# Two Helices Against a Basic Patch: Edits to a Designed Minibinder

The target is a dinitrogenase iron-molybdenum cofactor biosynthesis domain-containing protein from Alicyclobacillus sp. SO9, possibly one domain of a longer chain.

Target sequence: MQHMKIAAVIGTDNTTIRPLVEGPVIRIRDTETGEQTELENPGVKAVRGRRIAVVQEMLKHNVDVVIAPPTTFCSHSYQVARQKGIRFWNLESGTKWDDAWKADIPDASAFDTEIAPERLASHHHHH

The binder is a 64-residue minibinder.

Starting binder sequence: QQQPLSEDDEEFLFYYLFVLLEKSNLSEQEKQERFDEMMKEISEMIDNGMSKEEIMAELRRRLQ

Modelled complex:
Amino acid sequence: MQHMKIAAVIGTDNTTIRPLVEGPVIRIRDTETGEQTELENPGVKAVRGRRIAVVQEMLKHNVDVVIAPPTTFCSHSYQVARQKGIRFWNLESGTKWDDAWKADIPDASAFDTEIAPERLASHHHHH
Amino acid sequence: QQQPLSEDDEEFLFYYLFVLLEKSNLSEQEKQERFDEMMKEISEMIDNGMSKEEIMAELRRRLQ
């Protein structure tokens, strides 16, 4: 079992995993020790480049895997994460942090290297 | 400045910065520090009404 740091953005309900700029907290769990840390999410305060700022913050904290329900990443933030070697845990919308951890932790090779294009967010202002 | 950049264009500029830094000879720590500095500089260029293409050219000059 490889040591990994798995992160998600957590919404204001303190439990639901949300897209990168839709929650005040980045939560990180170490798969070997079970230690959990929380960071203030820079994507809430950033004026521009918000999603990429979130990815950079996760990289600064050595995150290996990001939990990514549909619309978590846009195309550019996804490309940054992928190019830096982040793997994706592609779970469903509405997944709660504690529920993600109920299964056995897969090894690093079990996480996806890509996100399907239809799961990426778009930058529409309306619809 | 009649046509503000779209959100997609703005995000592309920060991605473009990332790409330029990844091609540089800087260490990972230096790239992170430079990225943070240049995020502010890109924001300033946008506030000053520079076009997407002008900003891209300026980034290339500063990071060559």
């Amino acid at each position: 079992m490889q040591h990994m740091k798995i992160a998600a953005v957590i919404g204001t309900d303190n439990t639901t995993i949300r897209p990168l700029v839709e929650g005040p907290v980045i939560r990180i769990r170490d798969t070997e020790t079970g230690e959990q840390t929380e960071l203030e999410n820079p994507g809430v305060k950033a004026v521009r480049g918000r999603r990429i700022a979130v990815v950079q913050e996760m990289l600064k904290h050595n995150v290996d895997v990001v939990i990514a329900p549909p619309t978590t990443f846009c195309s550019h933030s996804y490309q940054v994460a992928r190019q830096k070697g982040i793997r994706f845990w592609n779970l469903e919308s509405g997944t709660k942090w504690d529920d993600a951890w109920k299964a056995d932790i897969p090894d690093a090779s079990a996480f996806d290297t890509e996100i399907a294009p239809e799961r990426l967010a778009s930058h529409h202002h309306h619809h | 400045q009649q046509q503000p950049l779209s959100e997609d264009d703005e995000e592309f500029l920060f991605y473009y910065l990332f790409v330029l830094l990844e091609k540089s000879n800087l260490s990972e720590q230096e790239k992170q520090e430079r990225f943070d500095e240049m995020m502010k500089e890109i924001s300033e260029m946008i506030d000053n009404g520079m076009s997407k293409e002008e900003i891209m050219a300026e980034l290339r000059r500063r990071l060559q």

The binder lays two helices against the target. Helix 1 runs from the target's R48–G49 loop past H76, Q79 and V80 to Q83 and K84. Helix 2 covers I52, Q56 and K60, with its far end returning to R48. The site mixes basic side chains, which invite acidic partners, with patches that can take greasy or aromatic ones. H123 also lies nearby, the first in a run of histidines at the chain's end that looks like a purification tag.

Every structure and every binding outcome described here comes from computation; nothing was measured at the bench. Each round changes the incumbent, meaning the best design so far, and is judged against it.

## The K84 end and the R48 loop

Round 1 combines E22D and M39L. On helix 1, E22 lies along target K84 and forms a salt bridge with it. M39, on helix 2, only grazes R48, G49 and A53. The pair is predicted to be strongly harmful, so the starting design stays the incumbent. D22 keeps the salt bridge but not the packing, and L39 finds no steady contact. Binder residues E10 and F18 also lose packing, on R48 and Q83. Aspartate is shorter than glutamate, which may explain the thinner contact with K84, though the two edits are not separated.

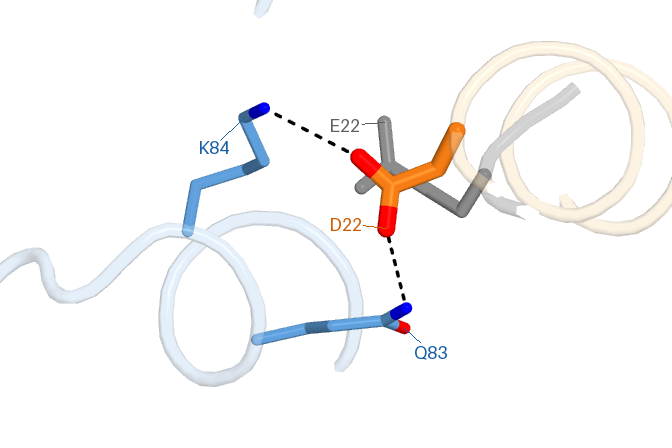
Close-up of E22D beside target residues Q83 and K84, with the old side chain in gray, the new one in orange and the target in blue. Each close-up shows one of several predicted models, with close polar atoms joined by dashes; the text goes by what most predictions agree on, which may be fewer bonds.

Round 2 makes E7I + F14L, both on helix 1. E7 forms a salt bridge with target R51, while F14 packs against R48 and G49. The double edit is inferior by the score, and the incumbent is unchanged. I7 touches nothing steadily, and L14 now meets G49 and I52 instead of R48. A likely factor is that isoleucine, having no charge, cannot replace the salt bridge to R51.

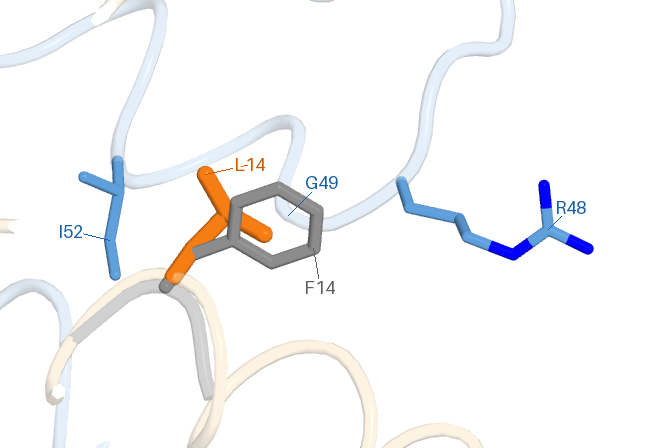
Close-up of F14L near target residues R48, G49 and I52.

Round 3 brings Q2N and S43N. Q2 sits in the leading loop, away from the target; S43, on helix 2, just brushes R48. Computed binding goes up, and both edits are carried forward. N43 packs on R48 and hydrogen-bonds to it, while N2 still has no steady contact. The larger, polar asparagine at 43 is the more plausible contributor, but the pair was scored together.

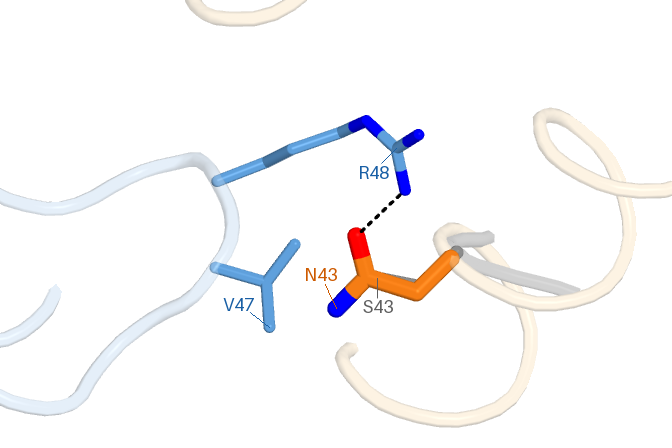
Close-up of S43N near target residues V47 and R48.

## K84 from both helices, and the H76 side

Round 4 joins E22A to E28D. In the incumbent, E22 and E28 reach K84 from different helices, each with a salt bridge, and E22 packs on it too. This pair is predicted to be severely deleterious and is dropped. A22 has no steady contact and D28 only skims K84. The probable reason is charge: alanine has none to offer the lysine, and the shorter aspartate seems not to make up for it.

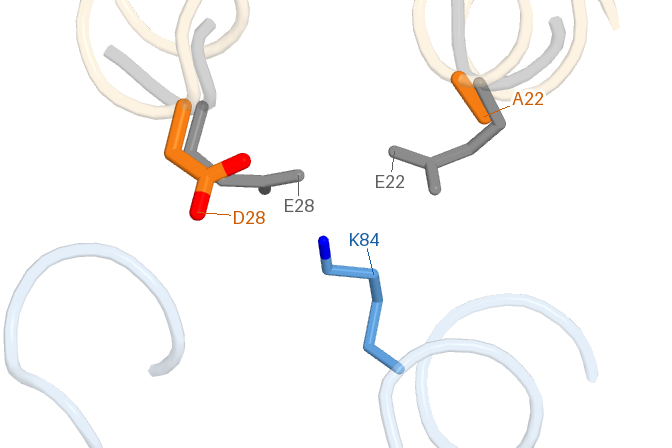
Close-up of E22A and E28D around target residue K84.

Round 5 is E11N + E41D. E11, on helix 1, packs on H76 and H123; E41, on helix 2, does not touch the target. The outcome is predicted to be neutral, and the incumbent stays. N11 makes only light contact with G49, I52 and H76, and D41 remains clear of the interface. The packing lost at position 11 apparently costs little here.

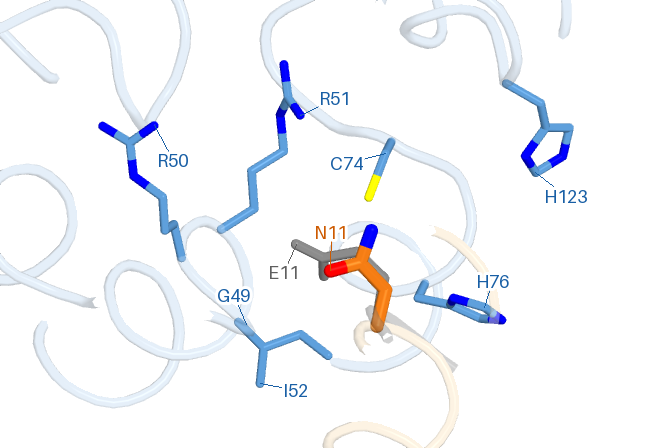
Close-up of E11N near target residues G49, H76 and H123.

Round 6 pairs F18Y with I46G. F18 packs on V80, Q83 and K84 from helix 1, and I46 packs on R48 from helix 2. Computed binding goes down sharply, and neither edit is kept. Y18 holds V80 and K84 and gains a hydrogen bond to Q83, but G46 loses its steady contact. Glycine has no side chain to pack with, so position 46 is a reasonable suspect, though F18Y is not cleared.

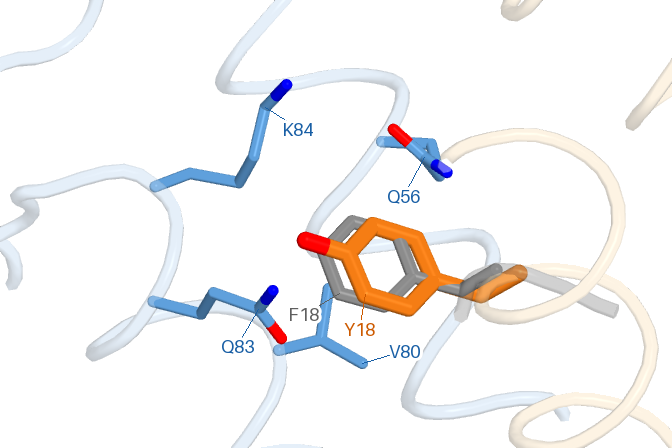
Close-up of F18Y near target residues V80, Q83 and K84.

## The K60 patch and the R48–G49 loop

Round 7 contains F12G and Q32F. F12, on helix 1, packs on H76; Q32, on helix 2, packs on K60. Together they are superior by the score, and both join the incumbent. F32 spreads over Q56, L59 and K60, while G12 barely meets H76. The side chain of E11 also gains a hydrogen bond to the backbone of G49. The broad aromatic ring at 32 plausibly helps by covering more of the target; whether losing F12 helps or merely does no harm is unknown.

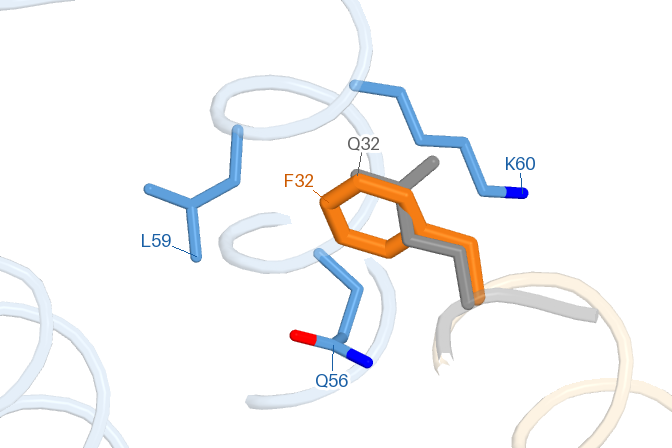
Close-up of Q32F near target residues Q56, L59 and K60.

Round 8 swaps in F14E and N43W. F14 packs on R48 and G49, and N43 packs on R48 with a hydrogen bond. The result is predicted to be very harmful, so both edits are discarded. E14 is left with slight contacts to G49, R50 and I52. W43 packs on R48 and R50 without the hydrogen bond, and I46 loses its hold on R48. Glutamate is a poor stand-in for aromatic packing, even with arginines close by.

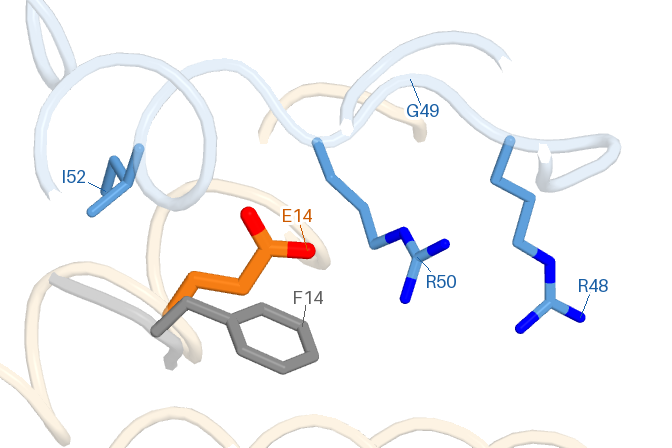
Close-up of F14E near target residues R48, G49, R50 and I52.

Round 9 applies E10D + F14W on helix 1. E10 packs on R48 and forms a salt bridge with it, next to F14 on the same loop. The pair is inferior by the score, by a wide margin, and the incumbent holds. D10 has no steady contact, whereas W14 still packs on R48 and G49. Aspartate's shorter reach may be what costs the R48 salt bridge.

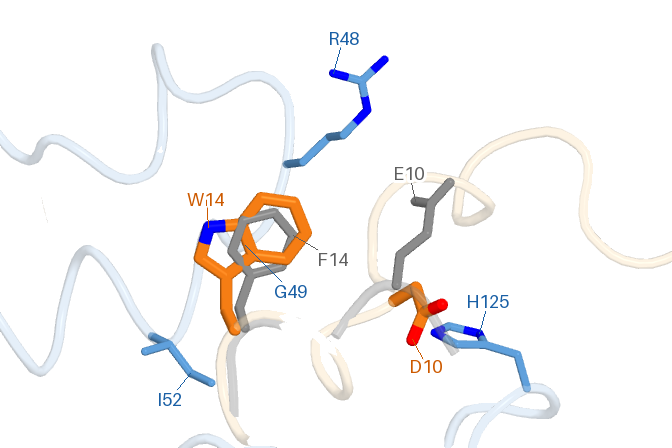
Close-up of F14W and E10D near target residues R48, G49 and I52.

Round 10 tests E10V with I46A, two positions that pack on R48 from different helices, E10 adding its salt bridge. Computed binding drops heavily, and the edits are not kept. V10 still packs on R48 but cannot form a salt bridge, and A46 hardly reaches the arginine. Hydrogen bonds from Y15 to Q83 and from N43 to R48 vanish as well. Lost charge at 10 and lost bulk at 46 both fit, and their shares cannot be told apart.

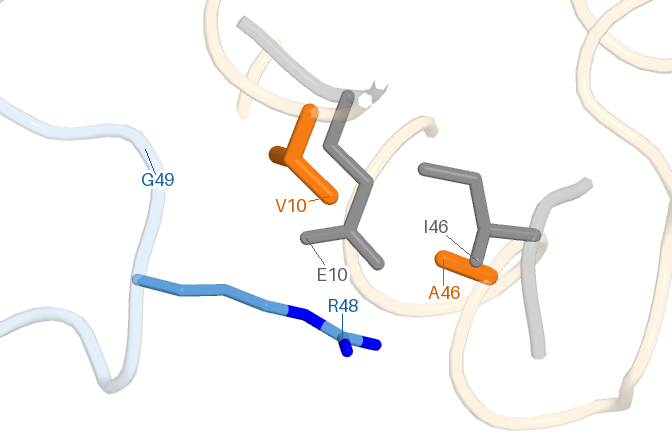
Close-up of E10V and I46A near target residues R48 and G49.

## F14, F32 and their neighbors

Round 11 places F14M on helix 1 and F32L on helix 2. F14 packs on R48 and G49; F32 covers Q56, L59 and K60. The combination is predicted to be harmful, and the incumbent remains. M14 keeps both of its neighbors, but L32 loses L59, and E11 loses its hydrogen bond to G49. Both new side chains are greasy but not aromatic, which may matter at either position.

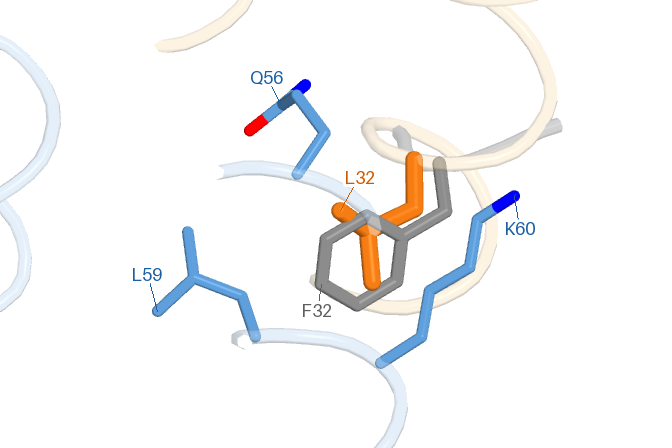
Close-up of F32L near target residues Q56, L59 and K60.

Round 12 is E10Q + F14W, again at the R48 loop, where E10 has its salt bridge and F14 its packing. It is predicted to be highly deleterious, and neither edit survives. Q10 packs on R48 without the salt bridge. W14 actually gains contacts, packing on I52 as well and hydrogen-bonding to the backbone of R48. Neutral glutamine cannot supply the missing charge, a likely part of the loss; the tryptophan's contacts alone would not predict it.

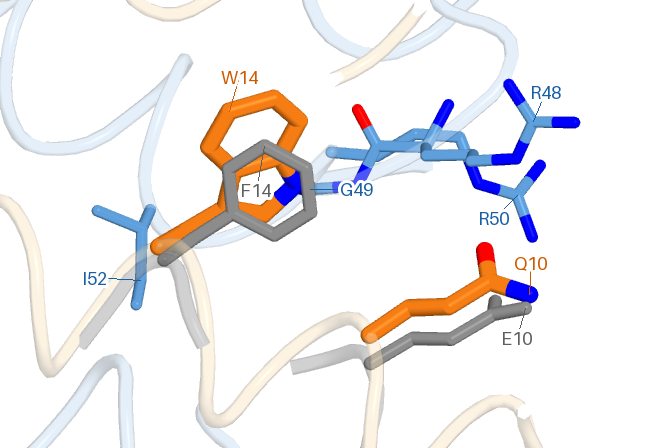
Close-up of F14W and E10Q near target residues R48, G49, R50 and I52.

Round 13 introduces Y15M and N43E. Y15 packs on H76, Q79 and V80 and hydrogen-bonds to Q83, while N43 packs on R48 and hydrogen-bonds to it. Computed binding falls a long way, leaving the incumbent in place. M15 keeps the packing and E43 still lies on R48, but both hydrogen bonds are gone. Methionine lacks tyrosine's hydroxyl, which fits the loss at Q83. The fate of E43 is less obvious, since its charge should suit an arginine.

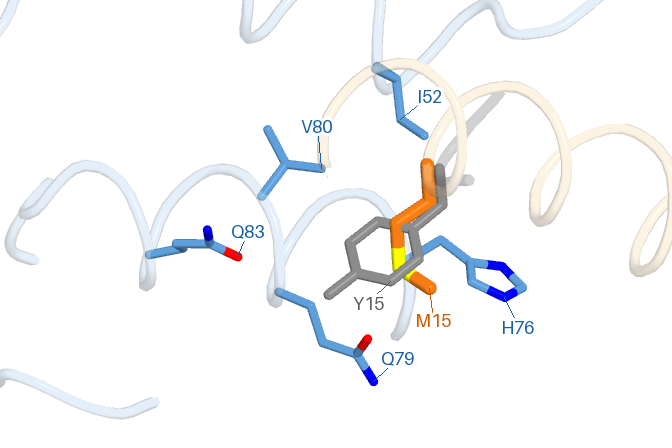
Close-up of Y15M near target residues H76, Q79, V80 and Q83.

## The H76 side and the I52–Q56 stretch

Round 14 sets E11N beside M39S. E11 packs on G49 and H76, with its side chain hydrogen-bonded to the backbone of G49; M39 packs on A53. The pair is predicted to be beneficial, and both edits enter the incumbent. N11 keeps only H76, and S39 has no steady contact. The listed contacts shrink, so they do not explain the gain.

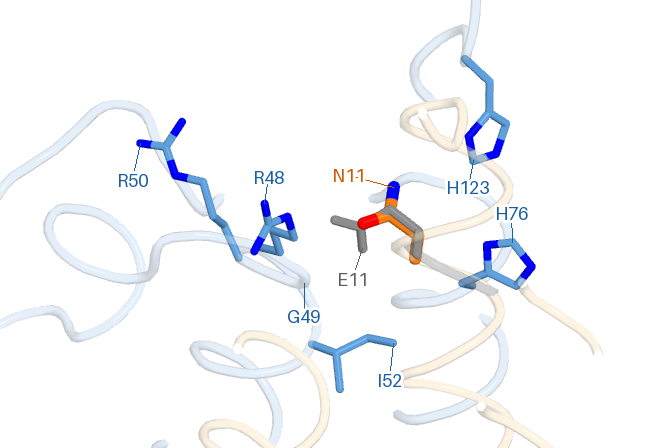
Close-up of E11N near target residues G49, H76 and H123.

Round 15 changes N11T on helix 1 and F35V on helix 2. N11 packs on H76, and F35 on I52 and Q56. The edits are predicted to be harmless but bring no gain, so they are not adopted. T11 still packs on H76, while the smaller V35 keeps Q56 and lets go of I52. Some packing by F32 on Q56 and by N43 on R48 also disappears, with no clear penalty.

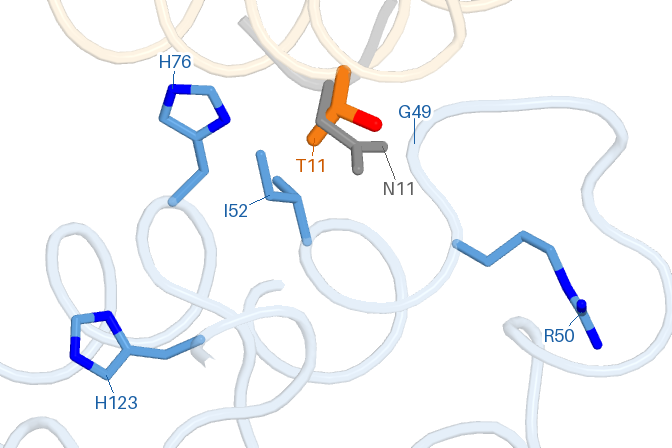
Close-up of N11T near target residues G49, I52, H76 and H123.

Round 16 couples D8H with E28Q. D8 packs on H123 from helix 1, and E28 holds K84 through a salt bridge from helix 2. By the score this is a tie, and the incumbent is retained. H8 packs on both H76 and H123, and Q28 trades the salt bridge for a hydrogen bond. That polar contact may be enough at 28 while E22 still supplies a negative charge to K84.

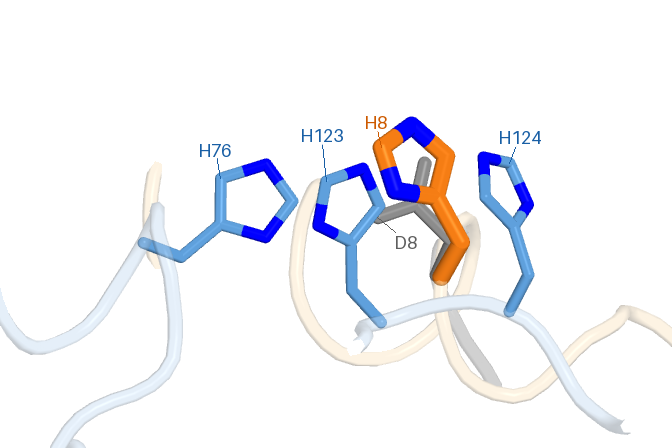
Close-up of D8H near target residues H76 and H123.

## The design that emerges

The overall best is the incumbent from round 14, carrying Q2N, S43N, F12G, Q32F, E11N and M39S. It is predicted to bind far better than the starting design, and its modelled interface is confident.

Final binder sequence: QNQPLSEDDENGLFYYLFVLLEKSNLSEQEKFERFDEMSKEINEMIDNGMSKEEIMAELRRRLQ

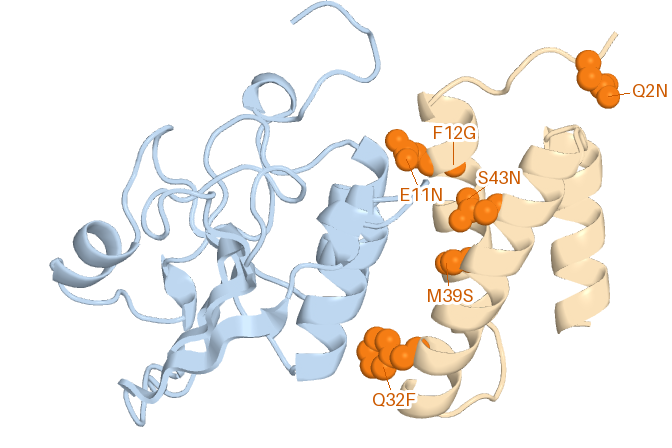
The whole final complex, with the target in pale blue, the binder in pale orange and the side chains that differ from the start as orange spheres.

## What this target wants from a binder

The predictions favor meeting the target's basic residues with well-placed acids. At R48, that means glutamate at binder position 10: aspartate, valine and glutamine all appear in strongly harmful pairs. At K84, it means glutamate at 22, where aspartate and alanine fare just as badly. Position 28 looks more forgiving, since glutamine there is part of a neutral pair. D36 and D47 keep salt bridges to K60 and R48 throughout, but were never varied.

Between those charges, the predictions favor aromatic packing. Phenylalanine at 14 outlasts leucine, methionine, glutamate and tryptophan, and phenylalanine at 32 belongs to a helpful pair while leucine belongs to a harmful one. Y15 and F18 are also best left alone on this evidence. Not every aromatic matters, though: F12 gives way to glycine in a helpful pair, and valine at 35 is tolerated.

Around R48, asparagine at 43 and isoleucine at 46 are favored; tryptophan or glutamate at 43, and glycine or alanine at 46, all sit in strongly harmful pairs. Position 11, facing H76, is flexible, and contacts with H123 deserve caution if that tail is indeed a tag.

What to avoid, then, is shortening or neutralizing the acids at 10 and 22, putting a charge at 14, or trimming the side chain at 46. Because every round changed two positions, these lessons describe patterns across pairs, not proven effects of single residues. Nor is a longer contact list a guarantee: tryptophan at 14 gained contacts in a losing pair, while round 14 lost contacts and still came out ahead.